# Side-chain changes in a minibinder against an HNH endonuclease

The target was an HNH endonuclease from Enterobacterales: MSRKCMFCGGEAELLCDGVICYIGERDDKGLLSKFSSAYTCDAPMCVNCSTFHGNIHWHKGSRGGFDSVDYCPICEHQEAWFGRNYIFHEVEQVKIYRQAHYAKFRSKKGNHLIALNGGGQISLDI

The starting minibinder was: RQSSSIIAHLLWERLLMRGGEVHPISPRVVVVRLGDRIATVFTGERMSEEEVRRLSEEAEREIQ

Structure prediction before any mutation:
């Protein structure tokens, strides 16, 4: 089994960590006021197509973890916090939006947009 | 501006919604604390798990 990089077709080693939307509510000015979930792009990508943004270490008592934050070319070219502009009420809306987000990428060698697994969700318990 | 995006996500989720404390240690290191939960974010070159863990302990001591 191999996952293919959405952007070059090589072996995918990473999933994009860019937050692309939320399930949540808007305030009376239309801004995100609270949310139950944040959803990541999750585009499969190789190291060469990705942009490294940093490492995170977290813990609660003796439990903890180590992670990297990596963005794909679509998310890398978005403005900071662009995902706050996309607020939904149910997961089916997120699934449709994620596919539209992937469609922003095009190349002359053809489109490598592939139907992918269901959406990812950030769960930051910190 | 990439490092600020990661930090901004943590700040937004914690400061706006949950009340977490944000402690900038250096231009590339930020510690976020909410009760007994601590996260340290490093922006810069990719680091090993051992190095991240060691430096996180040092950064956490600076906010004691």
């Amino acid at each position: 089994m191999s996952r293919k990089c959405m952007f070059c077709g090589g072996e995918a080693e990473l999933l994009c960590d860019g937050v692309i939307c939320y399930i949540g509510e808007r305030d009376d000015k239309g801004l995100l006021s609270k949310f139950s979930s944040a959803y990541t792009c999750d585009a499969p990508m190789c190291v060469n197509c990705s942009t490294f943004h940093g490492n995170i270490h977290w813990h609660k008592g003796s439990r903890g973890g180590f992670d990297s934050v990596d963005y794909c070319p679509i998310c890398e070219h978005q403005e900071a916090w662009f995902g706050r502009n996309y607020i939904f009420h149910e997961v089916e809306q997120v699934k449709i939006y994620r596919q539209a987000h992937y469609a922003k990428f095009r190349s002359k060698k053809g489109n490598h947009l592939i139907a992918l697994n269901g959406g990812g969700q950030i769960s930051l318990d910190i | 501006r990439q490092s600020s995006s990661i930090i901004a996500h943590l700040l937004w989720e914690r400061l706006l919604m949950r009340g977490g404390e944000v402690h900038p240690i250096s231009p590339r290191v930020v510690v976020v604390r909410l009760g007994d939960r601590i996260a340290t974010v490093f922006t810069g070159e990719r680091m090993s798990e051992e190095e991240v863990r060691r430096l996180s302990e040092e950064a956490e001591r600076e906010i004691q």

All structures and binding outcomes here were computed predictions, not measurements.

## Round 1: Phe42 to Arg

With binder Phe42 changed to Arg, predicted binding was weaker than for the starting design. This strand 3 position kept its backbone hydrogen bond to target Asn55 but stopped packing against it, and binder Val52 lost contact with target His57. A polar side chain may suit this spot less well, and Phe42 stayed.

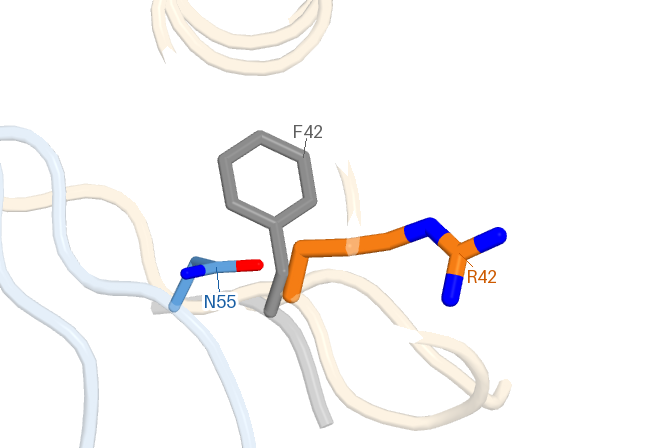
Phe42 to Arg beside target Asn55, with the old side chain gray, the new one orange and target residues blue. Here and below, any dashes link polar atoms that lie close in one sampled model; the discussion ignores those that don't recur across predictions.

## Round 2: Glu45 to Met, Ser56 to Thr

With Glu45 to Met and Ser56 to Thr, the modelled interface bound worse. Loop position 45 still only grazed target Phe52 and Asn55, and position 56 in helix 2 still rested against target His57. The contacts did not explain the decline, and both changes were dropped.

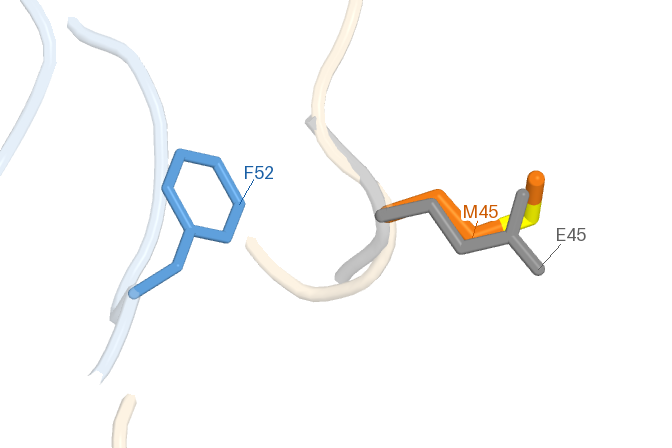
Glu45 to Met near target Phe52.

## Round 3: Ser48 to Tyr

For the Ser48 to Tyr variant, predicted affinity stayed level. Despite its larger ring, this loop residue still only brushed target Phe66, while binder Val52 lost contact with target His57. Ser48 stayed.

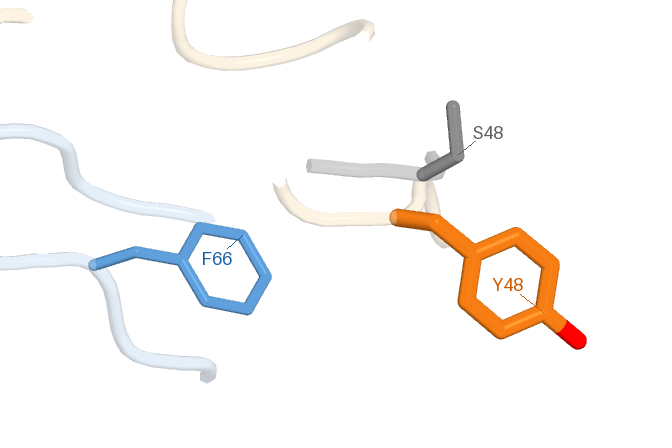
Ser48 to Tyr near target Phe66.

## Round 4: Gln2 to Thr, Thr40 to Tyr

Introducing Gln2 to Thr and Thr40 to Tyr gave no real shift in computed binding. Thr2 skimmed target His53, while Tyr40 kept the strand's backbone bond to target His57 and added packing there. Binder Glu60 lost its hold on target His59, possibly offsetting the gains. Neither change was kept.

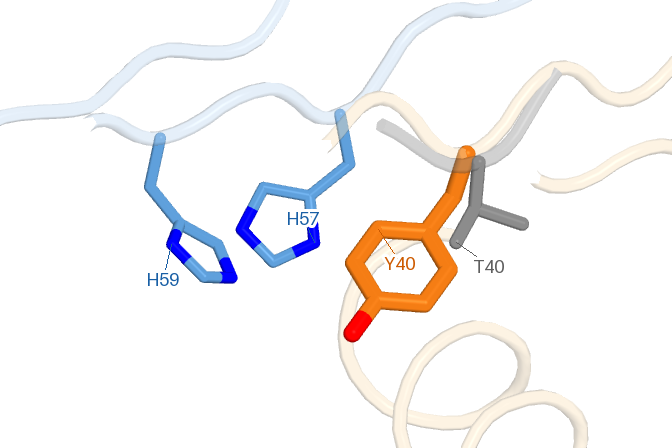
Thr40 to Tyr with target His57 and His59.

## Round 5: Met47 to Ile, Glu49 to Met

The binder carrying Met47 to Ile and Glu49 to Met was predicted to bind far more weakly. The loop backbone at Met47 had hydrogen-bonded to target Asn55, and Glu49 in helix 2 had lain against target Phe66. The variant could not be placed reliably on the target, and neither change could be blamed alone. Both were dropped.

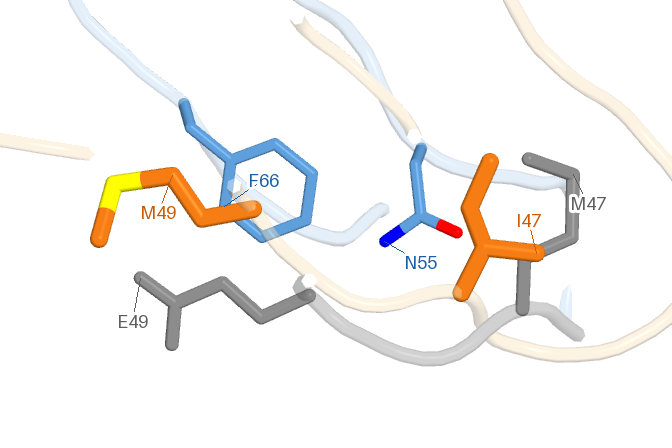
Met47 to Ile and Glu49 to Met with target Asn55 and Phe66.

## Round 6: Ile38 to Thr, Ala39 to Gln

With Ile38 to Thr and Ala39 to Gln in strand 3, the modelled interface bound about the same. Thr38 preserved the backbone bond and packing with target His59, while Gln39 hardly reached target His57 and Trp58. The binder shifted, bringing its Ile6 onto target Tyr71 and taking its Arg37 off target Lys60. The pair was not kept.

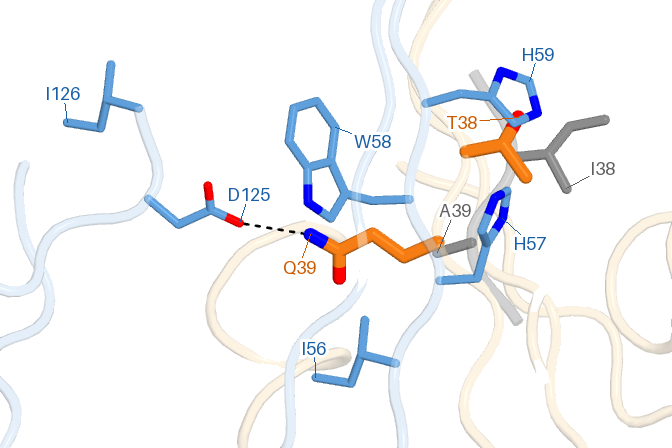
Ile38 to Thr and Ala39 to Gln with target Ile56, His57, Trp58 and His59.

## Round 7: Val41 to Phe, Val52 to Ala

For the variant with Val41 to Phe and Val52 to Ala, predicted affinity rose. Phe41 maintained strand 3's contact with target Ile56. In helix 2, Ala52 gave up target Asn55 and His57 but still met Phe66. The binder shifted, with its Arg53 packing against target His57 and its Ser56 hydrogen-bonding to that histidine.

The smaller residue may have let the helix settle differently, though neither change was tested alone. This became the working design.

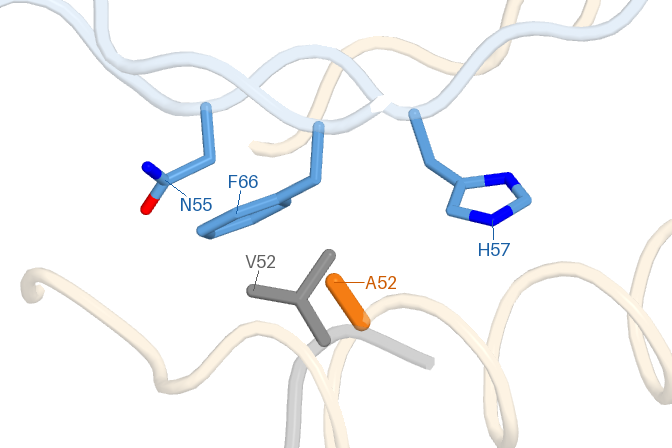
Val52 to Ala with target Asn55, His57 and Phe66.

## Round 8: Thr40 to Gln, Ala52 to Leu

Introducing Thr40 to Gln and Ala52 to Leu brought a decline in predicted binding. Gln40 added a hydrogen bond to target His57 and Leu52 reached target Asn55, but binder Arg53 lost its packing with target His57. Renewed bulk at 52 may have disturbed the helix, although Gln40 could also have been responsible. Both were dropped.

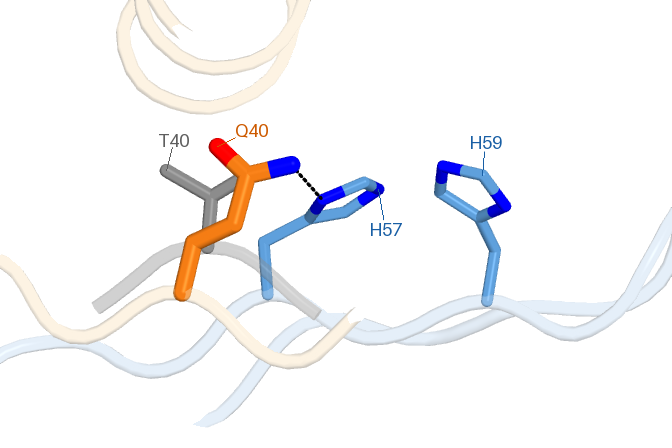
Thr40 to Gln with target His57 and His59.

## Round 9: Phe42 to Tyr

The Phe42 to Tyr binder was expected to bind more weakly than the working design. Tyrosine retained both the backbone bond and the packing with target Asn55, so the contacts offered no explanation. As with arginine, added polarity was a possible cause. Phe42 stayed.

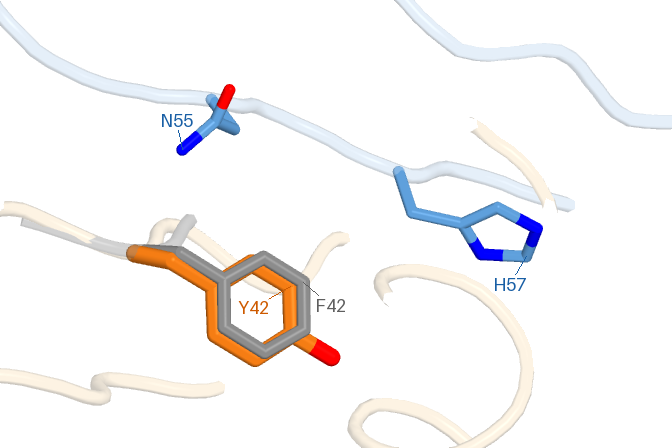
Phe42 to Tyr with target Asn55 and His57.

## Round 10: His9 to Leu, Met17 to Tyr

With His9 to Leu and Met17 to Tyr in helix 1, the modelled interface bound much as before. Leu9 traded target Val19 for Asp17, Ile56 and Val69. Where Met17 had touched target Leu32 and Phe35, tyrosine hydrogen-bonded to the target backbone at Leu32, Ser33 and Lys34. These new contacts brought no net benefit, and the pair was not kept.

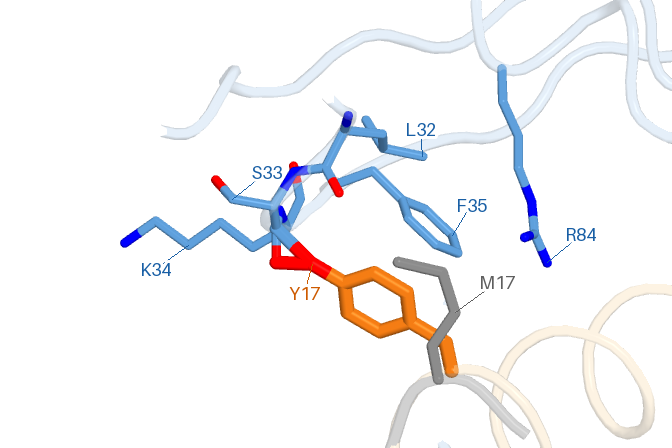
Met17 to Tyr with target Leu32, Ser33, Lys34, Phe35 and Arg84.

## Round 11: Ser5 to Ala

For the Ser5 to Ala variant, computed affinity held level. This loop position lost its hydrogen bond to target Asp17 and its contact with target Asp67, suggesting that neither contributed much. Ser5 stayed.

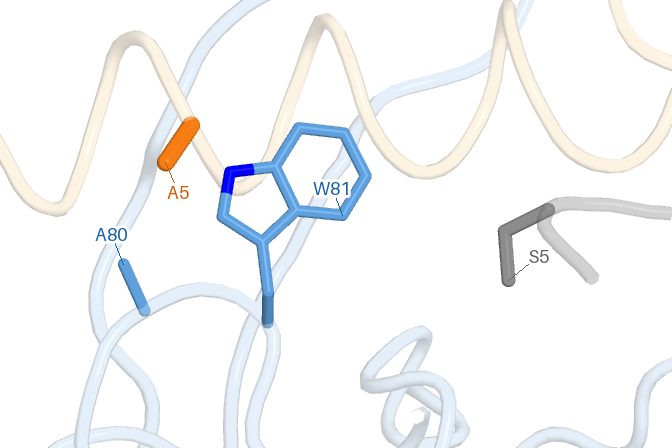
Ser5 to Ala, with the old binder laid onto the new pose and target Ala80 and Trp81 drawn.

## Round 12: Gln2 to Val

Introducing Gln2 to Val left predicted binding essentially unchanged. Glutamine had only grazed target Tyr39, and valine found no lasting partner, so little seemed to be at stake. Gln2 stayed.

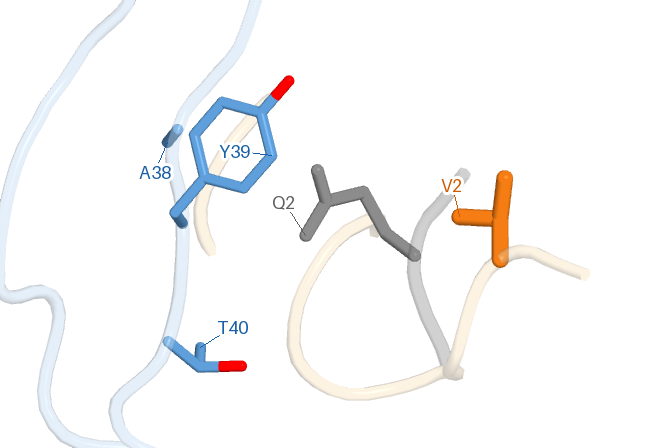
Gln2 to Val with target Ala38, Tyr39 and Thr40.

## Round 13: Ile38 to Thr

With Ile38 to Thr alone, the binder was predicted to bind more strongly than the working design. The backbone bond and packing with target His59 persisted, and a small polar side chain may suit that histidine better. Elsewhere, binder Trp12, Leu16 and Phe41 gained contacts with target Ile56, Trp81 and Gly54, respectively.

Thr38 was carried forward. In round 6, Gln39 or the earlier background may have masked its benefit.

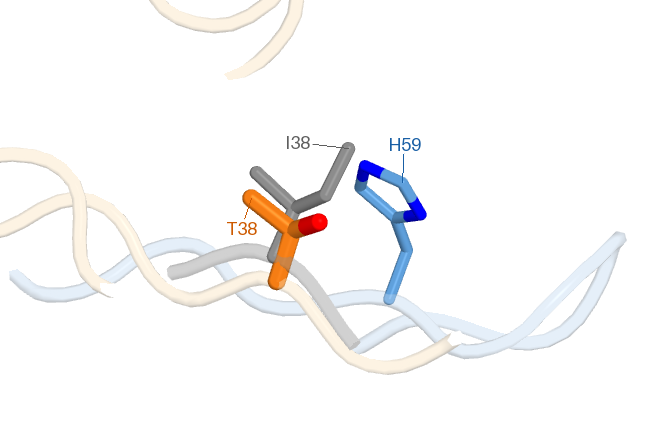
Ile38 to Thr beside target His59.

## Round 14: Gln2 to Leu

For the Gln2 to Leu variant, the modelled interface bound worse. Glutamine had been skimming target Leu15, whereas leucine lay against target Arg3, Glu13, Leu14 and Leu15. However, binder Trp12 came off target Ile56 and binder Asp36 off target Lys60, which may have outweighed the new packing. The change was dropped.

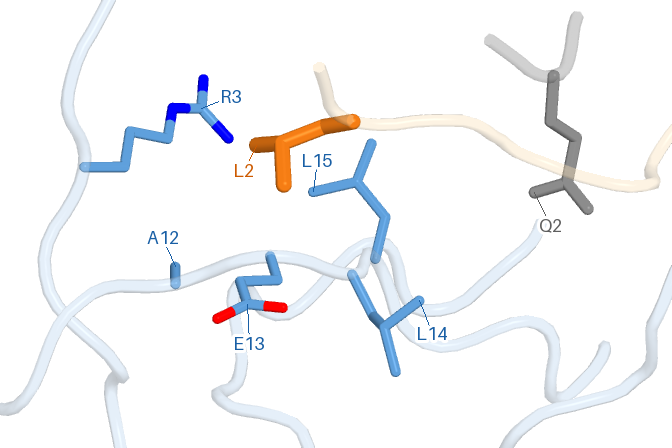
Gln2 to Leu with target Arg3, Glu13, Leu14 and Leu15, the old binder laid onto the new pose.

## Round 15: Phe41 to Val, Ala52 to Leu

With Phe41 to Val and Ala52 to Leu, predicted affinity fell steeply. Phe41 had covered target Gly54, Asn55, Ile56 and Val69, a patch valine scarcely reached. Leu52 spread beyond target Phe66 onto Asn55, Ile56 and His57, and the binder shifted, rearranging helix 1's contacts. The fit seemed to prefer a large residue at 41 paired with a small one at 52. Both changes were dropped.

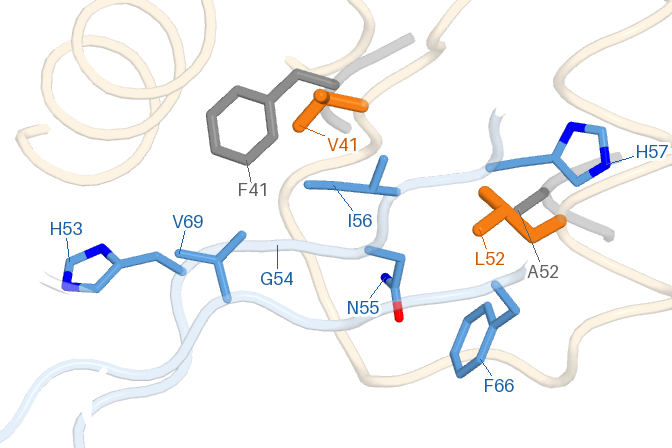
Phe41 to Val and Ala52 to Leu with target His53 through His57, Phe66 and Val69.

## Round 16: Leu10 to Asn, Thr38 to Phe

Introducing Leu10 to Asn and Thr38 to Phe lowered computed binding. In helix 1, Asn10 replaced nonpolar packing against target Ala38 with a hydrogen bond to its backbone. Binder Phe38 kept threonine's contacts with target His59. Either the lost packing or the bulky ring could have been the cost, and neither change was kept.

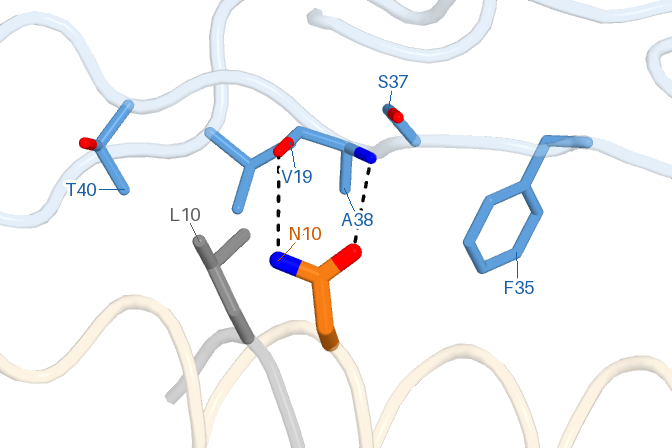
Leu10 to Asn with target Val19, Phe35, Ser37, Ala38 and Thr40.

## Round 17: Arg37 to Ile

The Arg37 to Ile binder was predicted to bind far more strongly. On strand 3, arginine had held a positive charge close to target Lys60, itself positive. Isoleucine kept the packing and presumably relieved the repulsion. Binder Arg1 also gained backbone hydrogen bonds to target Leu15 and Asp17. Ile37 joined the working design.

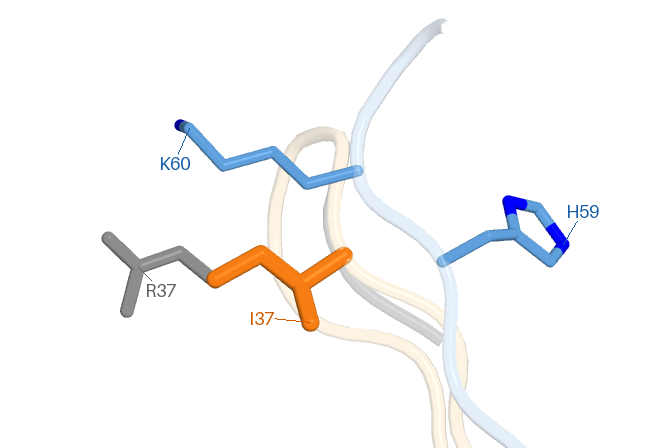
Arg37 to Ile with target His59 and Lys60.

## Round 18: Arg18 to Ile

For the Arg18 to Ile variant, the modelled interface bound worse. This helix 1 arginine had hydrogen-bonded to the backbone of target Lys34 and leaned on target Phe35. The shorter, nonpolar isoleucine did neither, and binder Arg1 lost its new bonds too. Arg18 stayed.

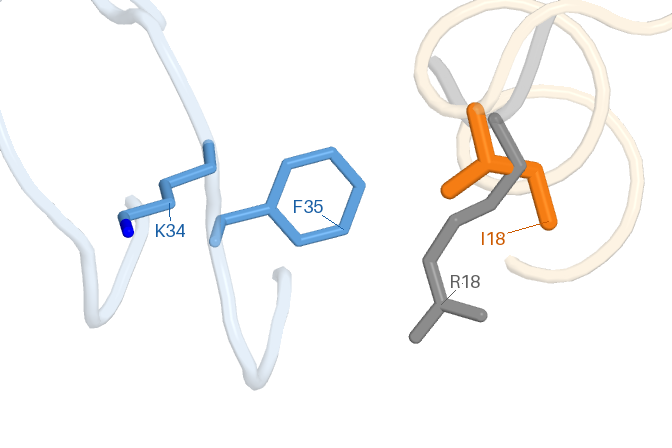
Arg18 to Ile with target Lys34 and Phe35.

## The best design and what the target favored

The best design combined Arg37 to Ile, Ile38 to Thr, Val41 to Phe and Val52 to Ala, and was predicted to bind far better than the start: RQSSSIIAHLLWERLLMRGGEVHPISPRVVVVRLGDITATFFTGERMSEEEARRLSEEAEREIQ

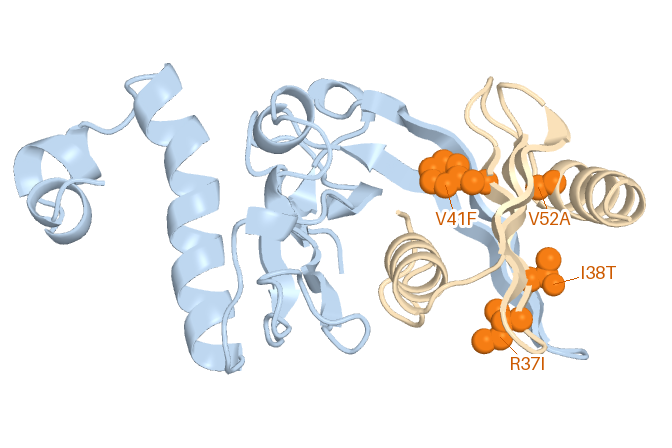
The final complex, with the target pale blue, the binder pale orange and side chains that differ from the start as orange spheres.

The predictions favored pairing the binder backbone at 38, 40 and 42 with target His59, His57 and Asn55. Along that strand, they preferred uncharged Ile37 beside target Lys60, small polar Thr38, and Phe42. They also favored bulky Phe41 against target Ile56 and Val69, combined with small Ala52 against target Phe66. In helix 1, they preferred Arg18, which could reach and hydrogen-bond to the target's loop.

They argued against a positive charge at binder position 37, Arg or Tyr at 42, Leu at 2, and changing Met47 and Glu49 together to Ile and Met. Both variants with Leu52 also fared worse. Extra contacts alone were a poor guide to predicted binding.